Designing a nanobody against a cyanovirin-N domain-containing protein

The target is a cyanovirin-N domain-containing protein from Rhizoctonia solani.

Target sequence: MPDLRSFDTCQNMRIKQYNWLVATTTTHSGQEAESEIDLNEFIGMGGVKAYWGGRNLSLFSTHLRMDGTVLQFTMVKMSGPKYDPIIEYEDGSINLKEHIWVDHEGKLVYVS

Starting nanobody, numbered sequentially along the chain: EVQLVESGGGLVQAGGSLRLSCVASGIDADNHPMAWYRQPPGNERDWVATIFRVYTFYADSVKGRFTVSRDNAKNTLYLQMNSLEPEDTATYYCWDYYDKIWGQGTLVTVSS

Backbone model:
Amino acid sequence: MPDLRSFDTCQNMRIKQYNWLVATTTTHSGQEAESEIDLNEFIGMGGVKAYWGGRNLSLFSTHLRMDGTVLQFTMVKMSGPKYDPIIEYEDGSINLKEHIWVDHEGKLVYVS
Amino acid sequence: EVQLVESGGGLVQAGGSLRLSCVASGIDADNHPMAWYRQPPGNERDWVATIFRVYTFYADSVKGRFTVSRDNAKNTLYLQMNSLEPEDTATYYCWDYYDKIWGQGTLVTVSS
């Protein structure tokens, strides 16, 4: 069974485009690597909260950014009359270390 | 500083086509819900179309004739207007829902 390392061992965590987590990781032997993982594959938006095991968080949010291991974002809710839509915003966050790990090759992985 | 600059307006015969452009600066245009509005002479500003990520929405009066789109490499929002009618005569504005910023507008005149 491979040993996974915590996401909080990474540096330079950032969001590329609107859905890719990018980080500087280390391999099992201590070498630095760059790794990317698509957050839209395992984080979704339900009502006003992000949740693990869903999909397409970035299709319902904007301003995705990292603060340490915490993903911060602004949820976008479109509603209102059919003639002039109303858009509402609410800030949210989700701690990526809950389910994002680093494998022995230095790759970011989602563990459900 | 967010700035939106529309262009492409002009005089066109009924049945003709125009493409409007909205060049954004200070933001990535794909990162905010964006819209086209129009203000006919002597009237209130009316919603035309909204785009956010892959989602587009249209007022009933333009559905099937107008298409909103985006070129992320140019940070530019487009409104393709086909089958133009005199009732489409208006100043067309680009709107950033998140920053609440209007462009300066571009005049479209459709003659019969």
């Amino acid at each position: 069974m491979p040993d996974l390392r915590s996401f909080d061992t990474c540096q330079n965590m950032r969001i590329k485009q609107y859905n890719w987590l990018v980080a500087t990781t280390t391999t099992h032997s201590g070498q630095e690597a760059e790794s990317e993982i698509d957050l839209n594959e395992f984080i979704g938006m339900g009502g006003v909260k992000a949740y693990w095991g869903g999909r397409n968080l970035s299709l319902f949010s904007t301003h995705l950014r990292m603060d340490g291991t915490v993903l911060q974002f602004t949820m976008v809710k479109m509603s209102g009359p059919k003639y002039d839509p109303i858009i509402e915003y609410e800030d949210g966050s989700i701690n990526l270390k809950e389910h994002i790990w680093v494998d022995h090759e230095g790759k970011l992985v989602y563990v459900s | 500083e967010v700035q939106l600059v529309e262009s492409g307006g002009g005089l066109v015969q009924a049945g003709g086509s125009l493409r409007l452009s909205c060049v954004a600066s200070g933001i990535d245009a794909d990162n905010h819900p964006m819209a086209w509005y129009r203000q006919p002479p002597g009237n209130e500003r009316d919603w035309v179309a909204t785009i956010f990520r892959v989602y587009t929405f249209y007022a009933d009066s333009v559905k099937g004739r107008f298409t909103v789109s985006r070129d992320n490499a140019k940070n530019t929002l487009y409104l393709q207007m086909n089958s133009l009618e005199p009732e489409d005569t208006a100043t067309y504005y680009c709107w950033d829902y998140y920053d609440k910023i209007w462009g300066q507008g571009t005049l479209v005149t459709v003659s019969s």

Every structure and every judgment about binding here comes from prediction, and none has been measured.

The first trial makes the change F52R in the binder's CDR2 loop, where Phe52 rests against target Val76. Predicted affinity decreases sharply, and the starting design remains the current lead. The arginine variant cannot be placed on the target with confidence, so its contacts are unknown. Burying a charge beside a nonpolar valine is a likely cost.

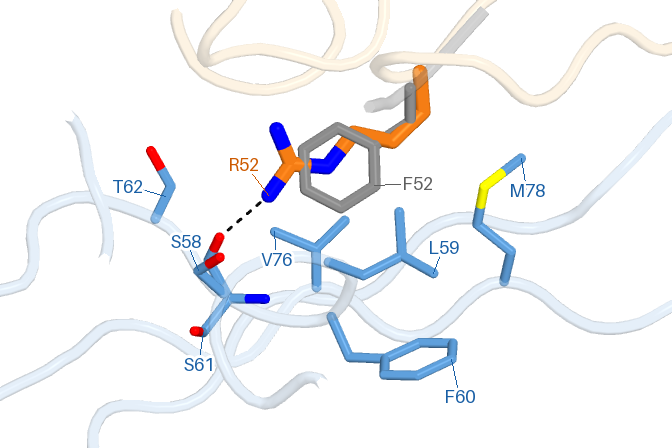
The F52R change near target Leu59, Phe60, Val76 and Met78, with the old side chain in gray, the new one in orange and target residues in blue. Dashes in these pictures mark polar contacts in a single prediction; the text counts only contacts that most of the models share.

In CDR1, N31E replaces an asparagine that hydrogen bonds to target Thr62 through both backbone and side chain. Computed binding goes up, and this variant becomes the current lead. Glu31 keeps those bonds and adds one to the backbone of target His63, while binder Tyr55 gains contact with target Phe60. The longer side chain probably brings its carboxylate within reach of a backbone amide, a natural partner for it.

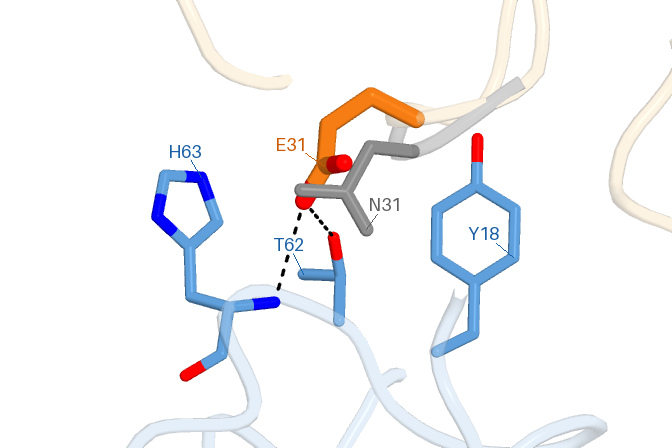
The N31E change with target Tyr18, Thr62 and His63.

Tyr98 in CDR3 lies against target His63 and Tyr89, and its backbone hydrogen bonds to the latter. The change Y98V is predicted to be severely damaging and is dropped. No reliable binding arrangement emerges. A short, branched valine probably cannot span the two target rings as tyrosine does.

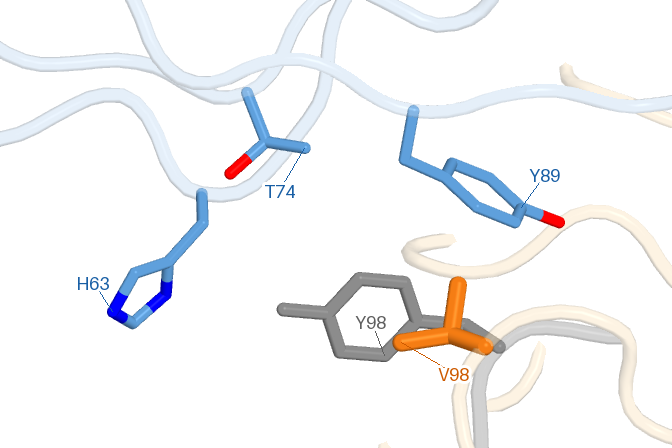
The Y98V change with target His63, Thr74 and Tyr89.

Next door in CDR3, Y97W enlarges a ring that sits on Ile87, in a strand of the target. The calculation strongly disfavors it, so tyrosine stays. Trp97 still touches target Ile87 and makes a backbone hydrogen bond to target Tyr89, but the binder's framework residues Tyr37 and Trp47 lose their contacts with target Asp84. The bulkier ring may shift how the nanobody sits.

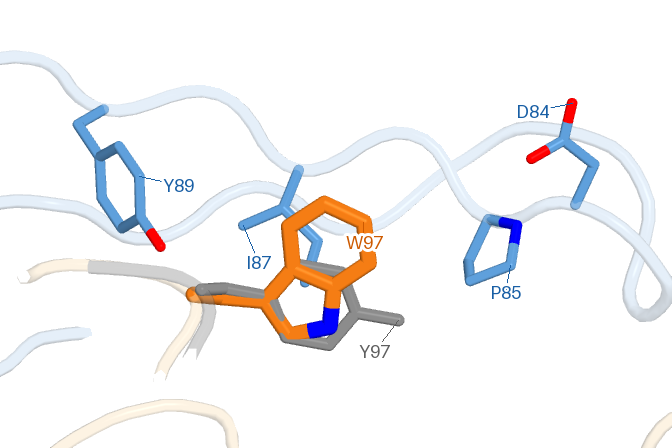
The Y97W change with target Asp84, Pro85, Ile87 and Tyr89.

The change D30G removes a CDR1 side chain that leans on Tyr18, in a target loop. It is predicted to boost binding and joins N31E in the current lead. Gly30 only grazes Tyr18, but binder Asp28 now settles against that ring; elsewhere, binder Phe52 loses contact with target Met78. Glycine's small size and backbone freedom may let the loop find a better fit, so giving up a contact need not be a loss.

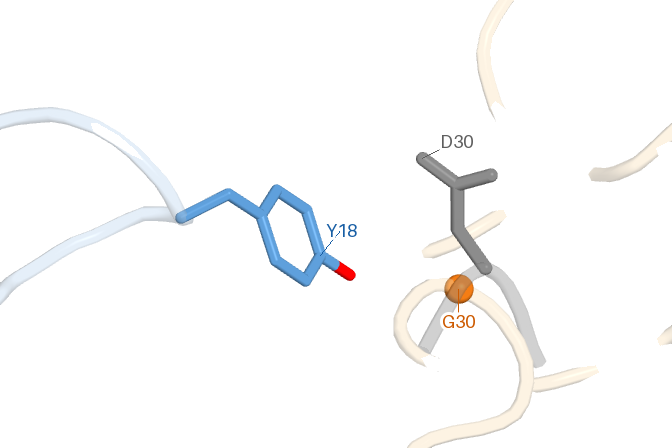
The D30G change beside target Tyr18.

In CDR2, Y55R replaces a tyrosine that touches target Leu59 and Phe60. Predicted affinity increases, and the current lead now carries N31E, D30G and Y55R. Arg55 stays against Phe60 and hydrogen bonds to the backbone of Leu59. Binder Phe52 also gains contact with target Phe60 and Ser61, and binder Val54 with target Leu59. Arginine seems to suit this spot because its long stem can lie along a ring while its tip donates to a backbone carbonyl.

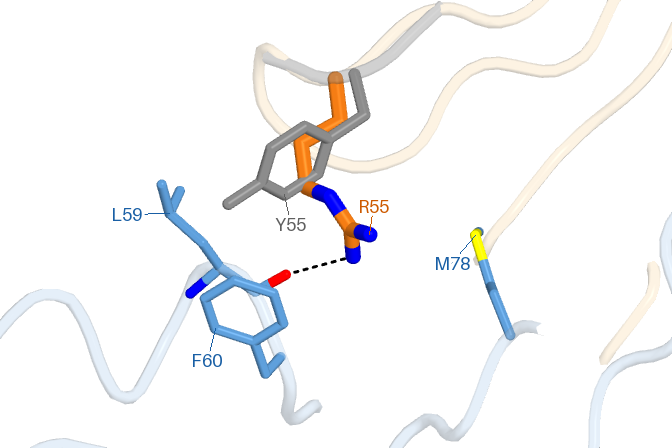
The Y55R change with target Leu59, Phe60 and Met78.

The change Y97F takes the hydroxyl off binder Tyr97, which in the current lead contacts target Ile87 and has a backbone hydrogen bond to target Tyr89. It is predicted to be tolerated, with no real gain, and is not adopted. Phe97 keeps both interactions, and binder Glu31 gains packing against target His63, although binder Tyr37 and Trp47 let go of target Asp84. This suggests that neither the hydroxyl nor the Asp84 contacts are essential.

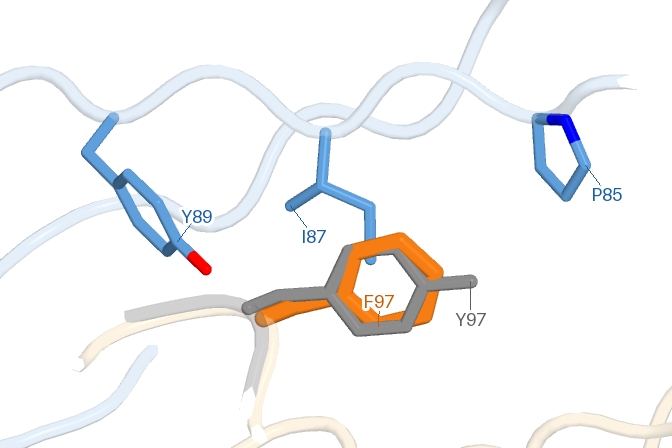
The Y97F change with target Pro85, Ile87 and Tyr89.

Arg53 in CDR2 lies against target Tyr18 and Leu59 and hydrogen bonds to the backbones of target Ser58 and Ser61. With R53Q, computed binding goes down steeply, and arginine is retained. Gln53 holds only the Leu59 contact, and binder Tyr97 loses its backbone bond to target Tyr89. Glutamine probably lacks the reach and the spread of donors needed to engage the carbonyls around this short helical stretch.

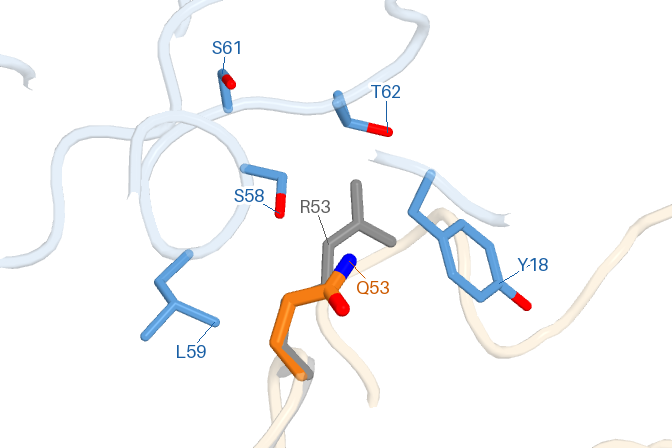
The R53Q change with target Tyr18, Ser58, Leu59 and Ser61.

The change E31S shortens the CDR1 glutamate, which now touches target Tyr18 as well as bonding to target Thr62 and the His63 backbone. It is predicted to diminish binding and is set aside. Ser31 keeps only its backbone bond to Thr62. Binder Arg53 gains a bond to that threonine, but binder Phe52 and Arg55 both lose interactions. Like the original asparagine, serine appears too short to reach the His63 backbone.

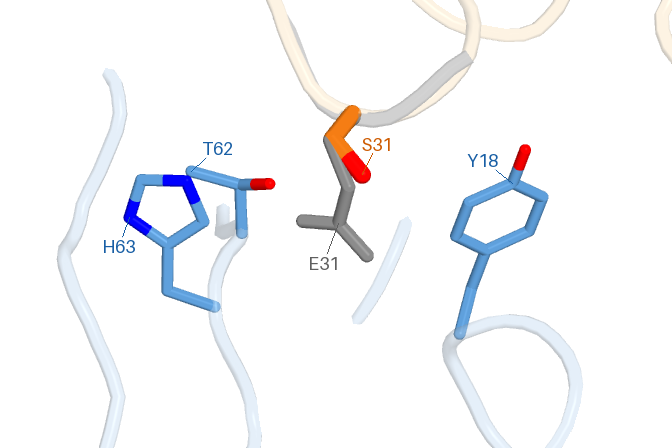
The E31S change with target Tyr18, Thr62 and His63.

In CDR3, Y97R puts a flexible, charged side chain in place of the ring that covers target Ile87. The change is disfavored by the calculation and is not kept. Yet Arg97 retains the contacts with target Ile87 and Tyr89, adding a salt bridge to target Asp84 and a hydrogen bond to the backbone of target Pro85. Binder Tyr98, however, loses its backbone bond to Tyr89. The new polar interactions may not repay the cost of stripping water from arginine and giving up the ring.

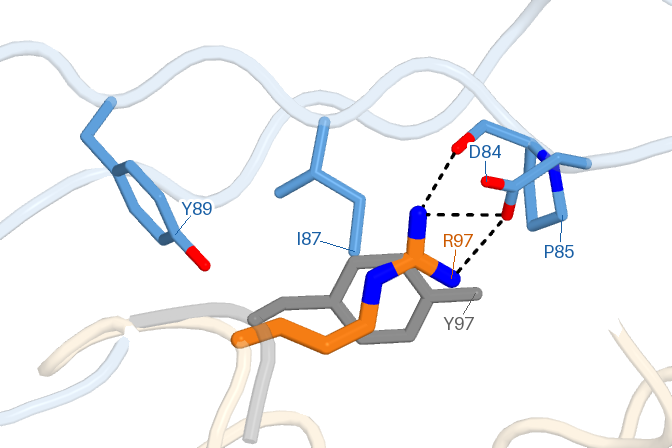
The Y97R change with target Asp84, Pro85, Ile87 and Tyr89.

Pro33 in CDR1 also rests on target Ile87, and the next trial makes the change P33I. Predicted affinity decreases greatly, so proline stays. Ile33 reaches target Val76 and Met78 as well as Ile87, but binder His32 loses its packing against target His63, and binder Tyr97 its backbone bond to target Tyr89. Proline's compact, rigid ring may maintain a loop shape that matters more than extra hydrophobic contact.

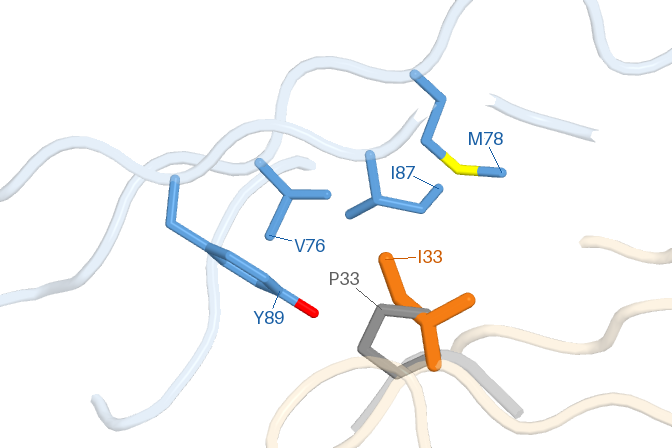
The P33I change with target Val76, Met78, Ile87 and Tyr89.

The change Y98D swaps the CDR3 ring that contacts target His63 and Tyr89 for a small acid. Computed binding goes down, and the current lead stands. Asp98 still touches Tyr89 and keeps the backbone bond to it, but His63 loses contact with both this position and binder His32. The tyrosine ring therefore seems to support a small cluster around the target histidine.

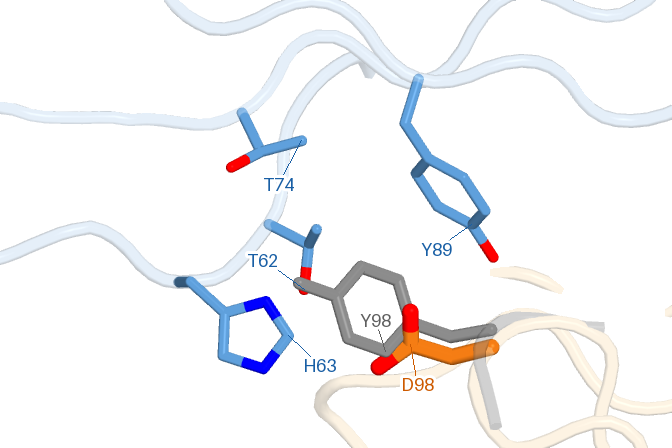
The Y98D change with target Thr62, His63, Thr74 and Tyr89.

In CDR2, Phe57 lies against Met78 on a target strand. The change F57S is predicted to be damaging and is discarded. Ser57 makes no lasting contact with the target, and binder Tyr97 loses its backbone bond to target Tyr89. Methionine pairs well with aromatic rings, and a small polar serine probably leaves it uncovered.

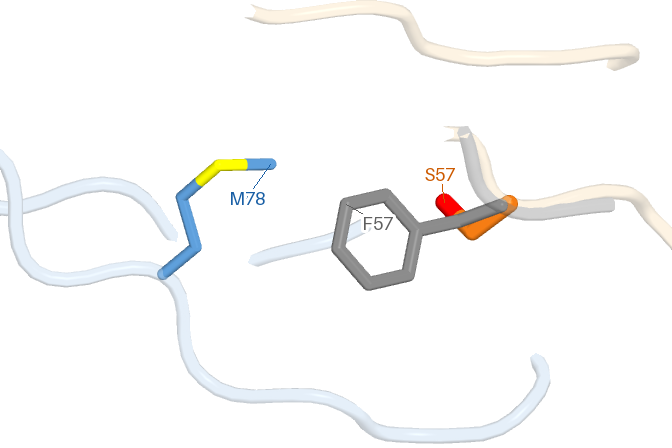
The F57S change beside target Met78.

The change F52H alters the CDR2 phenylalanine, by now surrounded by target Leu59, Phe60, Ser61, Thr62, Val76 and Met78. Predicted affinity is about the same, and the current lead keeps phenylalanine. His52 touches Ser61 and Val76 and hydrogen bonds to the Ser61 backbone, which may offset the reduced packing. Taken with the arginine result on the starting design, this suggests a site that suits a compact, largely uncharged ring.

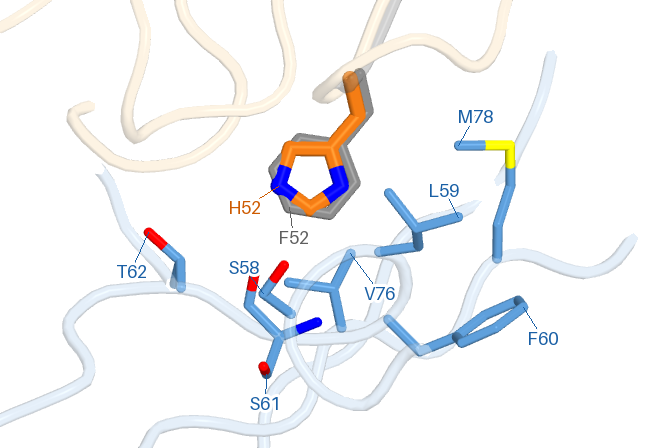
The F52H change with target Leu59, Phe60, Ser61, Thr62, Val76 and Met78.

The next trial repeats Y97W on the current lead, where binder Tyr97 has both its contact with target Ile87 and its backbone bond to target Tyr89. It is predicted to diminish binding and is left out. Trp97 keeps both and reaches target Pro85, and binder Asp60 forms a salt bridge with target Lys82, while binder Tyr37 parts from target Asp84. That loss alone is a poor explanation, since the tolerated phenylalanine shares it. Ring size is a likelier cause, though the contacts do not settle the matter.

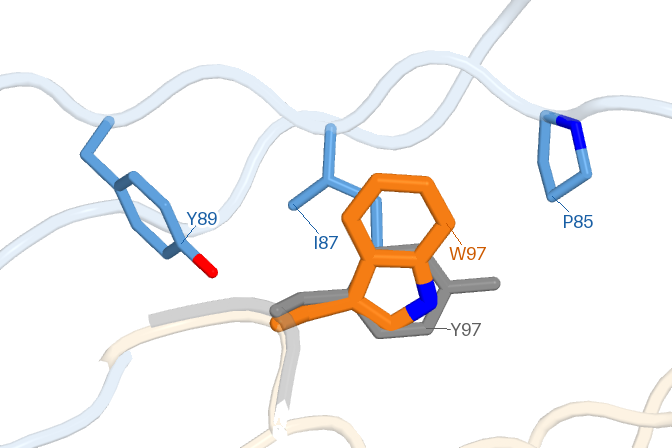
The Y97W change with target Pro85, Ile87 and Tyr89.

With F57G, the CDR2 side chain that covers target Met78 is removed altogether. The calculation disfavors this, and phenylalanine remains. Gly57 has no stable hold on the target, and binder Phe52 loses contact with target Ser61. Serine and glycine fare alike, which points to the missing ring as the shared cause.

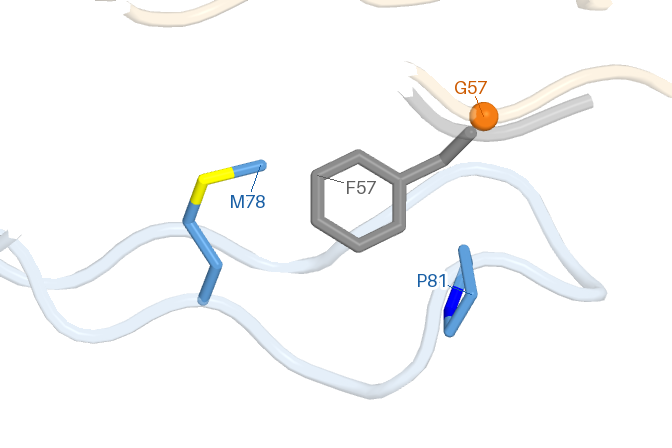
The F57G change with target Met78 and Pro81.

In CDR1, G30K adds a long, positively charged side chain where glycine only brushes target Tyr18. Computed binding goes down by a wide margin, and glycine is kept. Lys30 lies against Tyr18 and no other contacts change, so the contacts do not explain the drop. Since glycine outperforms both an acid and a base, the loop may need its flexibility or small size more than any charge.

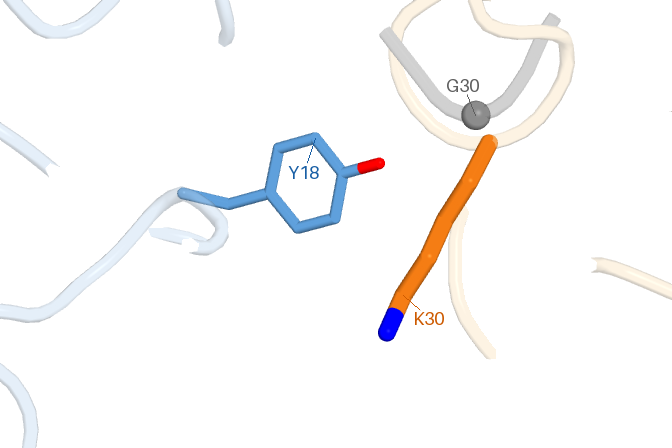
The G30K change beside target Tyr18.

The change Y98N places a small, neutral amide where the CDR3 tyrosine meets target His63 and Tyr89. Predicted affinity decreases, and tyrosine stays. Asn98 retains only the backbone bond to Tyr89, binder His32 separates from His63, and binder Tyr97 loses its own bond to Tyr89. Nonpolar, acidic and neutral polar replacements all fall short, so the large aromatic ring is probably what counts.

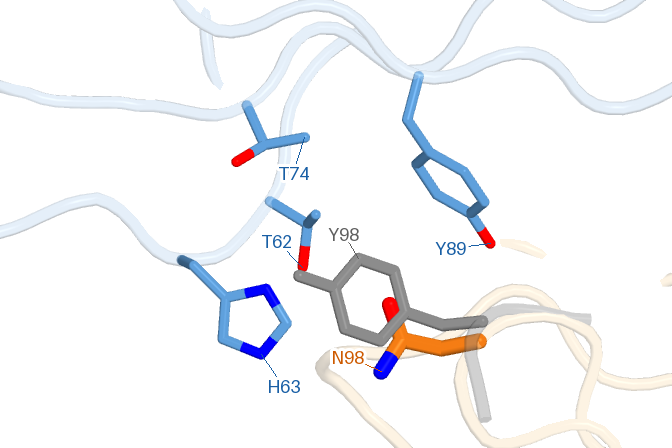
The Y98N change with target Thr62, His63, Thr74 and Tyr89.

The best design overall carries N31E, D30G and Y55R. Its predicted binding is far better than that of the starting nanobody, and its interface is modelled with confidence.

Final sequence: EVQLVESGGGLVQAGGSLRLSCVASGIDAGEHPMAWYRQPPGNERDWVATIFRVRTFYADSVKGRFTVSRDNAKNTLYLQMNSLEPEDTATYYCWDYYDKIWGQGTLVTVSS

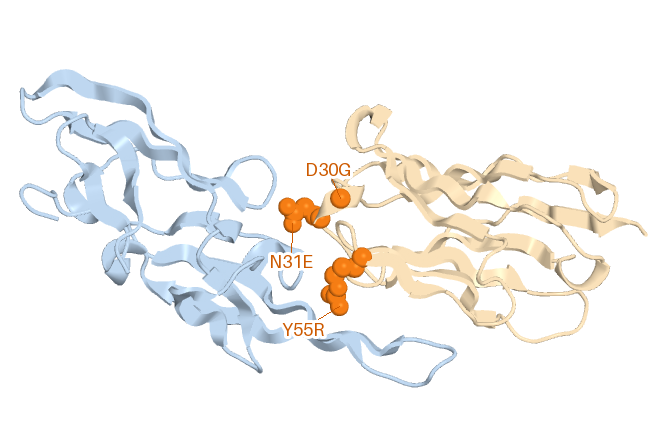
The whole final complex, with the target in pale blue, the binder in pale orange and the side chains that differ from the start as orange spheres.

Against this target, the predictions favor long polar side chains that reach the backbone from target Ser58 to His63: glutamate at binder position 31 and arginines at 53 and 55. They also favor glycine at 30, beside target Tyr18, and proline at 33, against target Ile87, probably for the shape these give CDR1.

Rings carry much of the remaining modelled interface. The binder does best with phenylalanine or histidine at 52 against target Val76, phenylalanine at 57 over target Met78, tyrosine or phenylalanine at 97 on target Ile87, and tyrosine at 98 against target His63 and Tyr89. The predictions argue against shortening binder residues 31 and 53, removing the rings at 57 and 98, or introducing lysine at 30, isoleucine at 33, arginine at 52, or arginine or tryptophan at 97. Several of those changes add contacts while lowering computed binding, so a new contact should be weighed against what the rest of the interface gives up.